Student: A histidine stands out on this target, a KaiC domain-containing protein from Archaeoglobi, between a hydrophobic patch and a glutamate.

The target sequence is MKLVKTGILPLDTQLGGGMPAGSVVSVFEEPGAGADVLSYHFTVEGATHGENVFYLATDDSSEEIREYINLYFDLDEAVWENITLLSLRASMQQEEGEKDAKDFLRKTIYDPIGGIKTILSHEEFERVVINNFTYFLANYPIEDVIALIDVLSNYAKRNQSVVMLLVTKGMFDPRTETTVKHYSDGVIELTLKEVENEVQRRLKVVKFKGILVPKAILRYELTDKGIKMESVMRVL

The starting minibinder is MEEVIKEIEELEEQFEKHFGDSNDFYRIVFEIYKKRIYKAVKNGEDERARELLEKFREFVNAAVEAIKEAKREAQ

This is the structural model for those sequences.
């Protein structure tokens, strides 16, 4: 079984070496937990090993994502050539020229689900990141979102890739969140816990098809070098 | 491989006539094909370059037809 590393050693160890290729993994985070930084580690791990990575941003421009990655990683331009960045925000920022024809073309050309399908039909990516999948939950009927996850799952299986979906917790009813988790092969939860006026960040792998479900919760910090995660401590 | 480079330039002219500089999904695919074809040419992979060019041509033609159809529906 081919395993795709997250690039965070303690997490990869807990996963038994990485995530099974052909998987869709959803990362549910409480706001401020750093799911975006996790996605940067995942992206950089692939790109530095010559893998093609597609990174779709919904809330930040492509330029901003590149700047954020540069905060934590020092990447050669050769590595950047392995990363395809696309932002829906850049597509949404066209000027308010009312021209009805321009608006119609934008809606027809910039249908994000259709656009994702188009890109994926023309290129093989070993890794796909959607930051933030919450956009699709907010802007599409749940039936269309389920269909999108199915497309992503089939893509992942055909190309032996891993698709990472970032989801913000608490923006939707529990049934919606459960639905996304149900159709995901893996589910990672990032949570915050207040301890004496400090905030601790915790990661839990809730499920991952093809792996024994680990029971350990991993603590981590967000640093100027990205995620610094505590190693799993085992009792002999 | 001069003929492959020349056709890429012709397809780019055709694409730019309809799509401009927008950062859209079609432009991403367009740039992916260009990069792959130029890499194949640089590496001396002539058969691969021609195969990719055929797919690129099909993509550009389909993309142009899609935007023309969208413009007709907007009228």
């Amino acid at each position: 079984m081919k395993l795709v590393k997250t690039g965070i050693l303690p997490l990869d160890t807990q996963l038994g070496g990485g995530m099974p290729a052909g998987s869709v993994v959803s990362v549910f985070e409480e706001p401020g937990a750093g799911a975006d930084v996790l996605s940067y580690h995942f992206t950089v791990e692939g790109a530095t090993h010559g893998e093609n990575v597609f990174y779709l941003a919904t809330d930040d421009s492509s330029e901003e994502i590149r700047e954020y990655i540069n905060l934590y990683f020092d990447l050669d331009e050769a590595v950047w050539e392995n990363i395809t960045l696309l932002s829906l925000r850049a597509s949404m920022q066209q000027e308010e020229g009312e021209k009805d024809a321009k608006d119609f073309l934008r809606k027809t050309i910039y249908d994000p689900i259709g656009g994702i399908k188009t890109i994926l039909s023309h290129e093989e990516f070993e890794r796909v990141v959607i930051n933030n999948f919450t956009y699709f939950l907010a802007n599409y009927p749940i039936e269309d979102v389920i269909a999108l996850i199915d497309v992503l799952s089939n893509y992942a299986k055909r190309n032996q890739s891993v698709v990472m979906l970032l989801v913000t917790k608490g923006m939707f009813d529990p049934r919606t969140e459960t639905t996304v988790k149900h159709y995901s092969d893996g589910v990672i939860e990032l949570t915050l816990k207040e301890v004496e006026n400090e905030v601790q960040r915790r990661l839990k792998v809730v499920k991952f098809k093809g792996i024994l479900v680990p029971k350990a919760i991993l603590r981590y910090e967000l640093t100027d070098k990205g995620i610094k995660m505590e190693s799993v401590m085992r009792v002999l | 491989m001069e003929e492959v480079i020349k056709e890429i330039e012709e397809l780019e002219e055709q694409f730019e006539k309809h799509f401009g500089d927008s950062n859209d999904f079609y432009r991403i695919v367009f740039e992916i094909y260009k990069k792959r074809i130029y890499k194949a040419v640089k590496n001396g992979e002539d058969e691969r370059a021609r195969e990719l060019l055929e797919k690129f041509r099909e993509f550009v033609n389909a993309a142009v037809e899609a935007i023309k159809e969208a413009k007709r529906e907007a009228q």

How should I read the comparisons?

Tutor: Every structure is modeled and every verdict on binding is a prediction from the modeled interface, not a measurement. Each design adds one binder mutation to the incumbent, the best design so far.

Student: In binder helix 3, A70 grazes target L105. What does A to W at position 70 do?

Tutor: It is predicted to be neutral, so the incumbent stays. The pose shifts: tryptophan meets target F104 and T108, binder N23 hydrogen-bonds to target S62, and binder F59 leaves that target histidine, H122. Gains and losses may cancel.

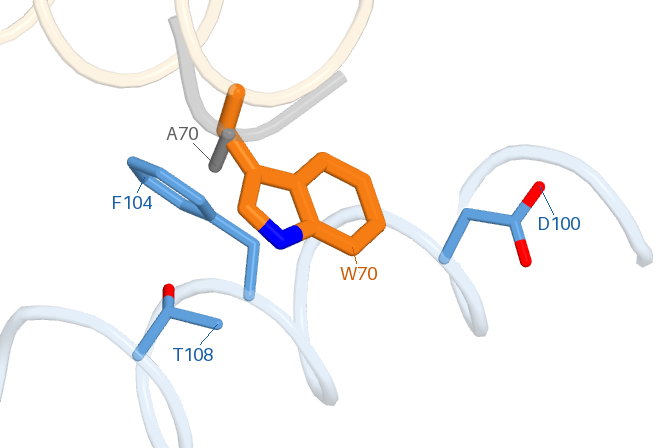
A to W at position 70, with the old binder overlaid on the new pose, shows the old side chain gray, the new orange, and target D100, F104 and T108 blue. These views use one predicted model apiece and draw its polar contacts as dashes; the text counts only contacts that most of the models share.

Student: In the same helix, F59 rests against target H122. What about F to S at position 59?

Tutor: That design is a poorer predicted binder, with no reliable pose. Small, polar serine may remove packing that supports the interface or the binder's own fold.

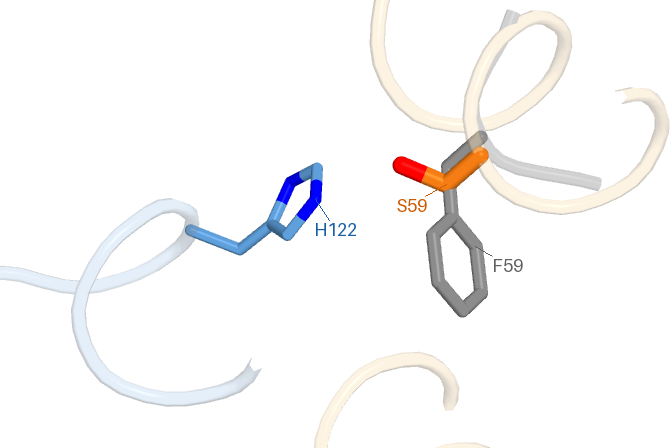
F to S at position 59 is overlaid on the earlier pose, beside target H122.

Student: In binder helix 2, F25 nestles among target L86, L88, P112, G115 and I119. How does F to K at position 25 fare?

Tutor: It comes out far behind in the prediction. No dependable pose emerges, but burying a charge in this hydrophobic pocket is probably costly.

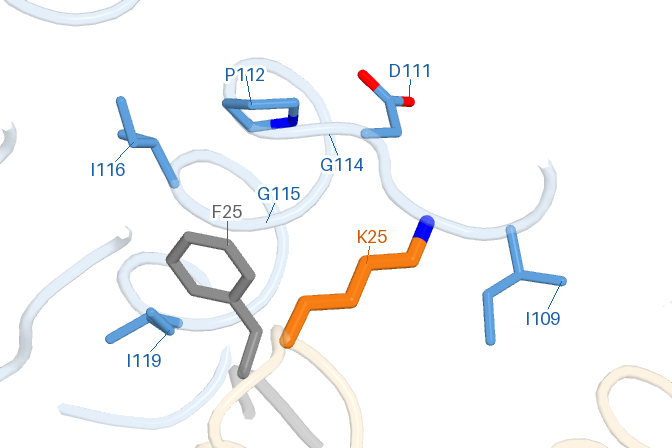
F to K at position 25 appears with target residues including P112, G115 and I119.

Student: Further along, binder I32 lies against target E123. And I to Y at position 32?

Tutor: It is computed to be strongly unfavorable. The binder's placement is uncertain, though the larger ring plausibly crowds this spot.

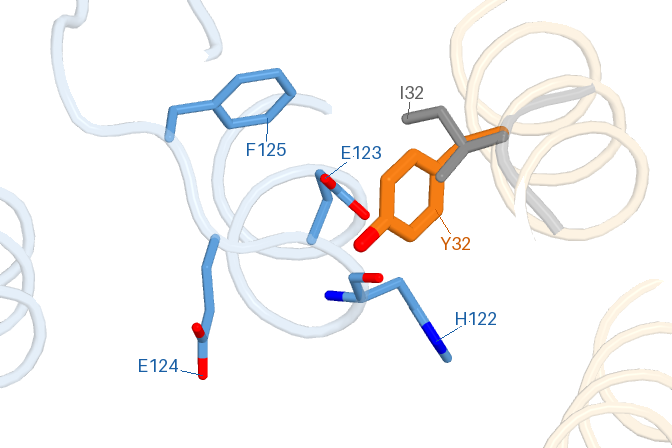
I to Y at position 32 is overlaid on the earlier pose, near target H122, E123 and F125.

Student: Back at binder A70, with its faint touch on target L105, what about A to I at position 70?

Tutor: The prediction is essentially unchanged. Isoleucine reaches target L105 and I109, while binder F59 loses target H122. As with tryptophan, extra hydrophobic bulk seems to trade one contact for another.

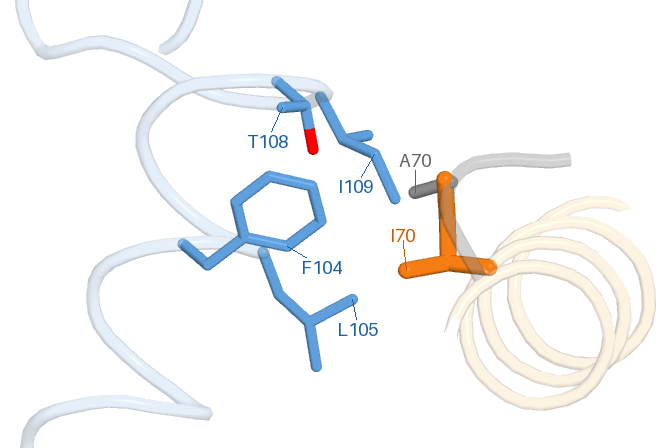
A to I at position 70 is shown with target F104, L105, T108 and I109.

Student: In binder helix 2, Y33 both leans on and hydrogen-bonds to target H122. What follows from Y to R at position 33?

Tutor: The mutation is predicted to be severely deleterious, and no pose is trustworthy. A long, positive side chain may be a poor neighbor for the histidine.

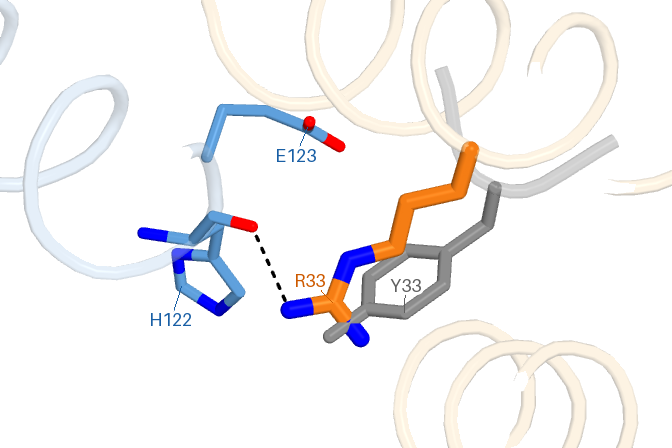
Y to R at position 33 is drawn beside target H122 and E123.

Student: Early in that helix, D24 just brushes target S91. What about D to I at position 24?

Tutor: This design comes out far ahead in the prediction and becomes the incumbent. The pose shifts, isoleucine settles against target L86, and binder F25 gains target D111. Replacing a carboxylate with a hydrocarbon likely suits the hydrophobic patch, since a charge pays to shed its water there.

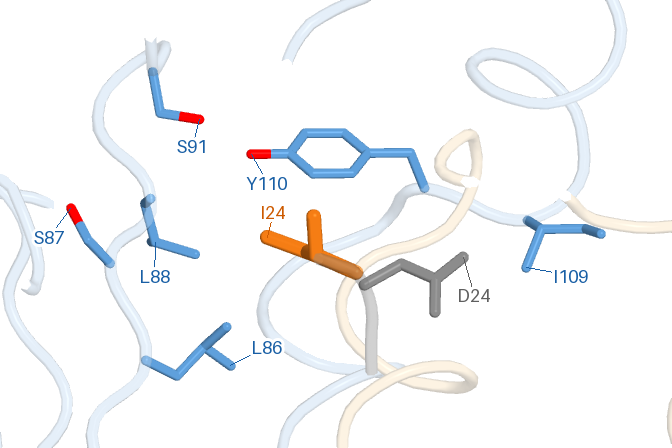
D to I at position 24 appears with target residues including L86, L88, S91 and Y110.

Student: In binder helix 3, I67 skims target F104 and I109. Does I to L at position 67 matter?

Tutor: It is computed to be neutral and is not kept. Leucine makes no consistent target contact, which suggests a peripheral position.

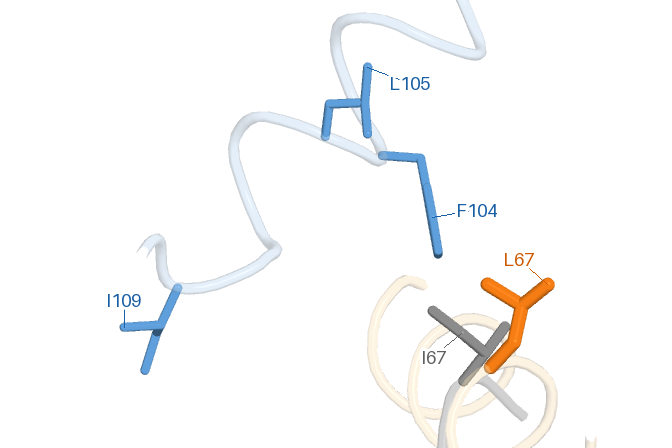
I to L at position 67 is shown near target F104, L105 and I109.

Student: In binder helix 2, R36 hydrogen-bonds to the backbone of target H122 and lies against target E123, forming a salt bridge. How about R to K at position 36?

Tutor: That gives a better predicted binder, the new incumbent. Lysine keeps the packing and salt bridge with E123 but lacks the backbone bond. The contacts alone don't explain the gain; perhaps the smaller charged group fits more easily.

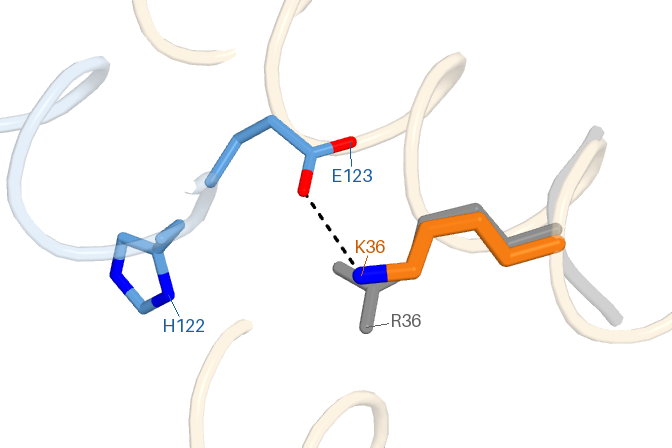
R to K at position 36 is drawn with target H122 and E123.

Student: In binder helix 1, Q14 has no stable contact with the target. What does Q to K at position 14 bring?

Tutor: It comes out level in the prediction, so glutamine stays. Lysine also finds no steady partner, probably being too distant, and binder I24 loses target S91.

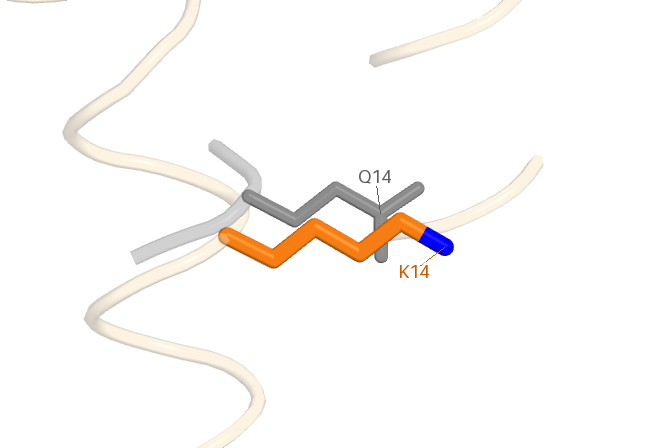
Q to K at position 14 has no target residue close enough to draw.

Student: Binder K36 now holds the packing and salt bridge with target E123. What about K to Y at position 36?

Tutor: The result is a far poorer predicted binder, without a credible pose. Arginine and lysine can both pair with the glutamate, so losing the positive charge is a likely cause, possibly alongside the ring's bulk.

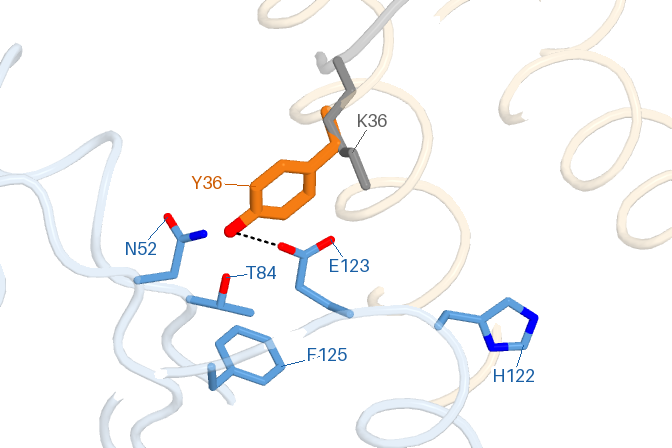
K to Y at position 36 appears with target residues including H122, E123 and F125.

Student: Binder F25 now touches target Y110 and D111 as well as its original pocket. And F to Y at position 25?

Tutor: It is predicted to be neutral, and phenylalanine stays. Tyrosine keeps most contacts, exchanging target Y110 for I109. Binder I28 moves from target L86 to T84, and binder I24 loses target L88. The pocket apparently accepts either aromatic ring, unlike lysine.

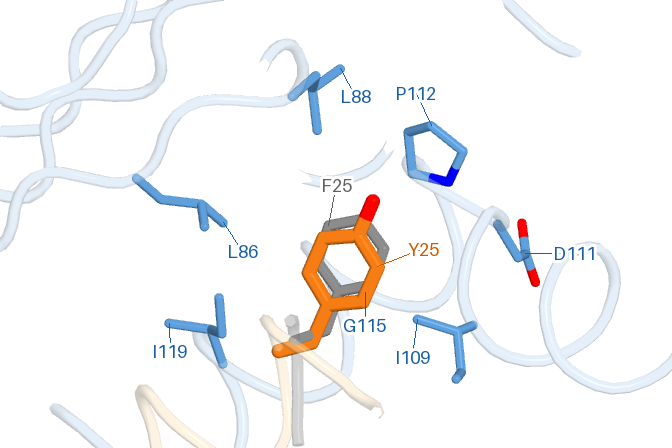
F to Y at position 25 is shown among target residues including L86, L88, P112 and I119.

Student: Binder Y33 still has its packing and hydrogen bond with target H122. How does Y to Q at position 33 compare?

Tutor: The prediction is roughly a tie, and the incumbent holds. Glutamine hydrogen-bonds to target E123 instead. Binder I28 gains target T84, while binder I24, F25 and K35 lose target L88, D111 and E81, respectively. The ring thus seems dispensable, which points to charge or length as arginine's problem.

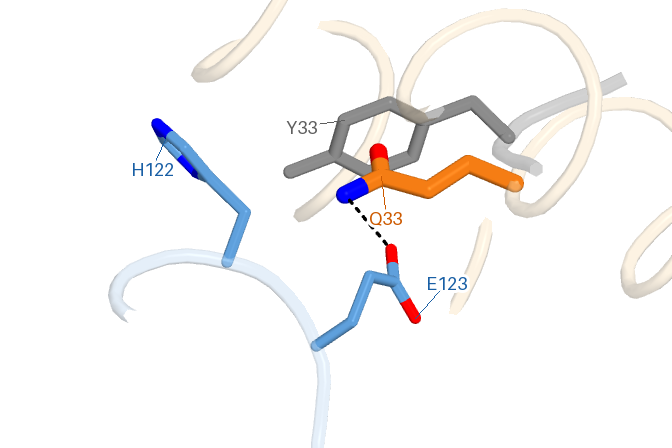
Y to Q at position 33 is drawn beside target H122 and E123.

Student: In binder helix 1, F19 makes no lasting target contact. What about F to V at position 19?

Tutor: It is computed to be favorable and joins the incumbent. Valine makes no lasting contact either, and binder I24 loses target L88 and S91, so the contacts leave this unexplained. Altered packing between the binder's helices is one possibility.

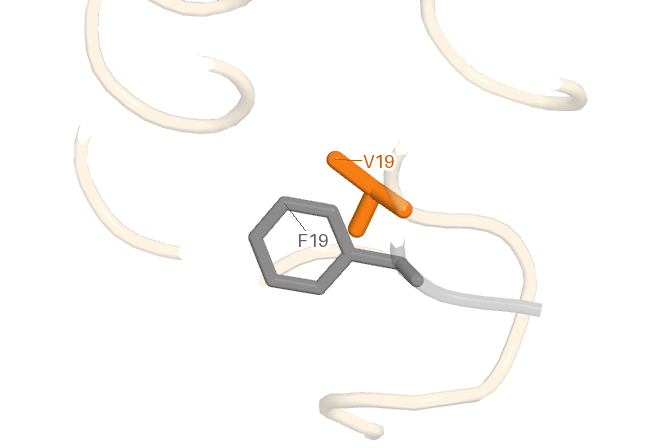
F to V at position 19 is shown with no target residue in drawing range.

Student: Binder Q14 still lacks a target partner. What does Q to K at position 14 do in this background?

Tutor: Predicted binding hardly moves, and the mutation is left out. Lysine stays unengaged, while binder I24 regains target L88 and S91, suggesting those contacts count for little.

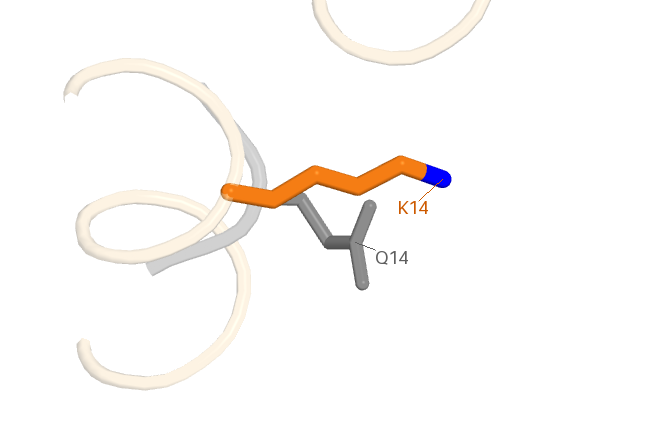
Q to K at position 14 appears without any target residue near enough to draw.

Student: In binder helix 2, I28 sits against target L86 and I119. What about I to A at position 28?

Tutor: It is predicted to be neutral, so isoleucine remains. Alanine retains only L86, which binder I24 loses. Binder F25 exchanges target D111 and I119 for L56 and I116, a rearrangement that may compensate.

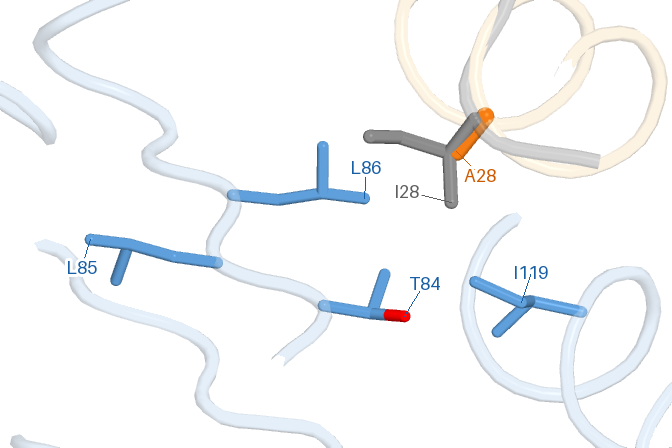
I to A at position 28 is shown with target T84, L85, L86 and I119.

Student: Which design is best overall?

Tutor: The one carrying F to V at position 19, D to I at position 24 and R to K at position 36. It is a far better predicted binder than the start, with a confidently modeled interface.

Its sequence is MEEVIKEIEELEEQFEKHVGDSNIFYRIVFEIYKKKIYKAVKNGEDERARELLEKFREFVNAAVEAIKEAKREAQ

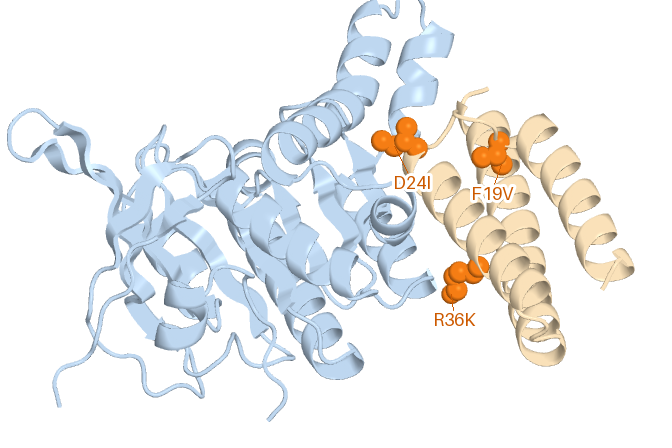
The final complex shows the target pale blue, the binder pale orange, and side chains that differ from the start as orange spheres.

Student: So what does this target want from a binder?

Tutor: The predictions favor an interface carried by binder helix 2. Toward the target's hydrophobic patch around L86 and I119, they favor isoleucine at position 24 and an aromatic ring at 25, accompanied by nonpolar residues at 28, where alanine suffices, and 29, which is never varied. Toward target H122 and E123, they favor isoleucine at 32, an uncharged hydrogen-bonding residue at 33, and a positive charge at 36, preferably lysine. Elsewhere in the binder, they prefer phenylalanine at 59 and valine at 19. They argue against aspartate at 24, lysine at 25, tyrosine at 32 or 36, arginine at 33 and serine at 59.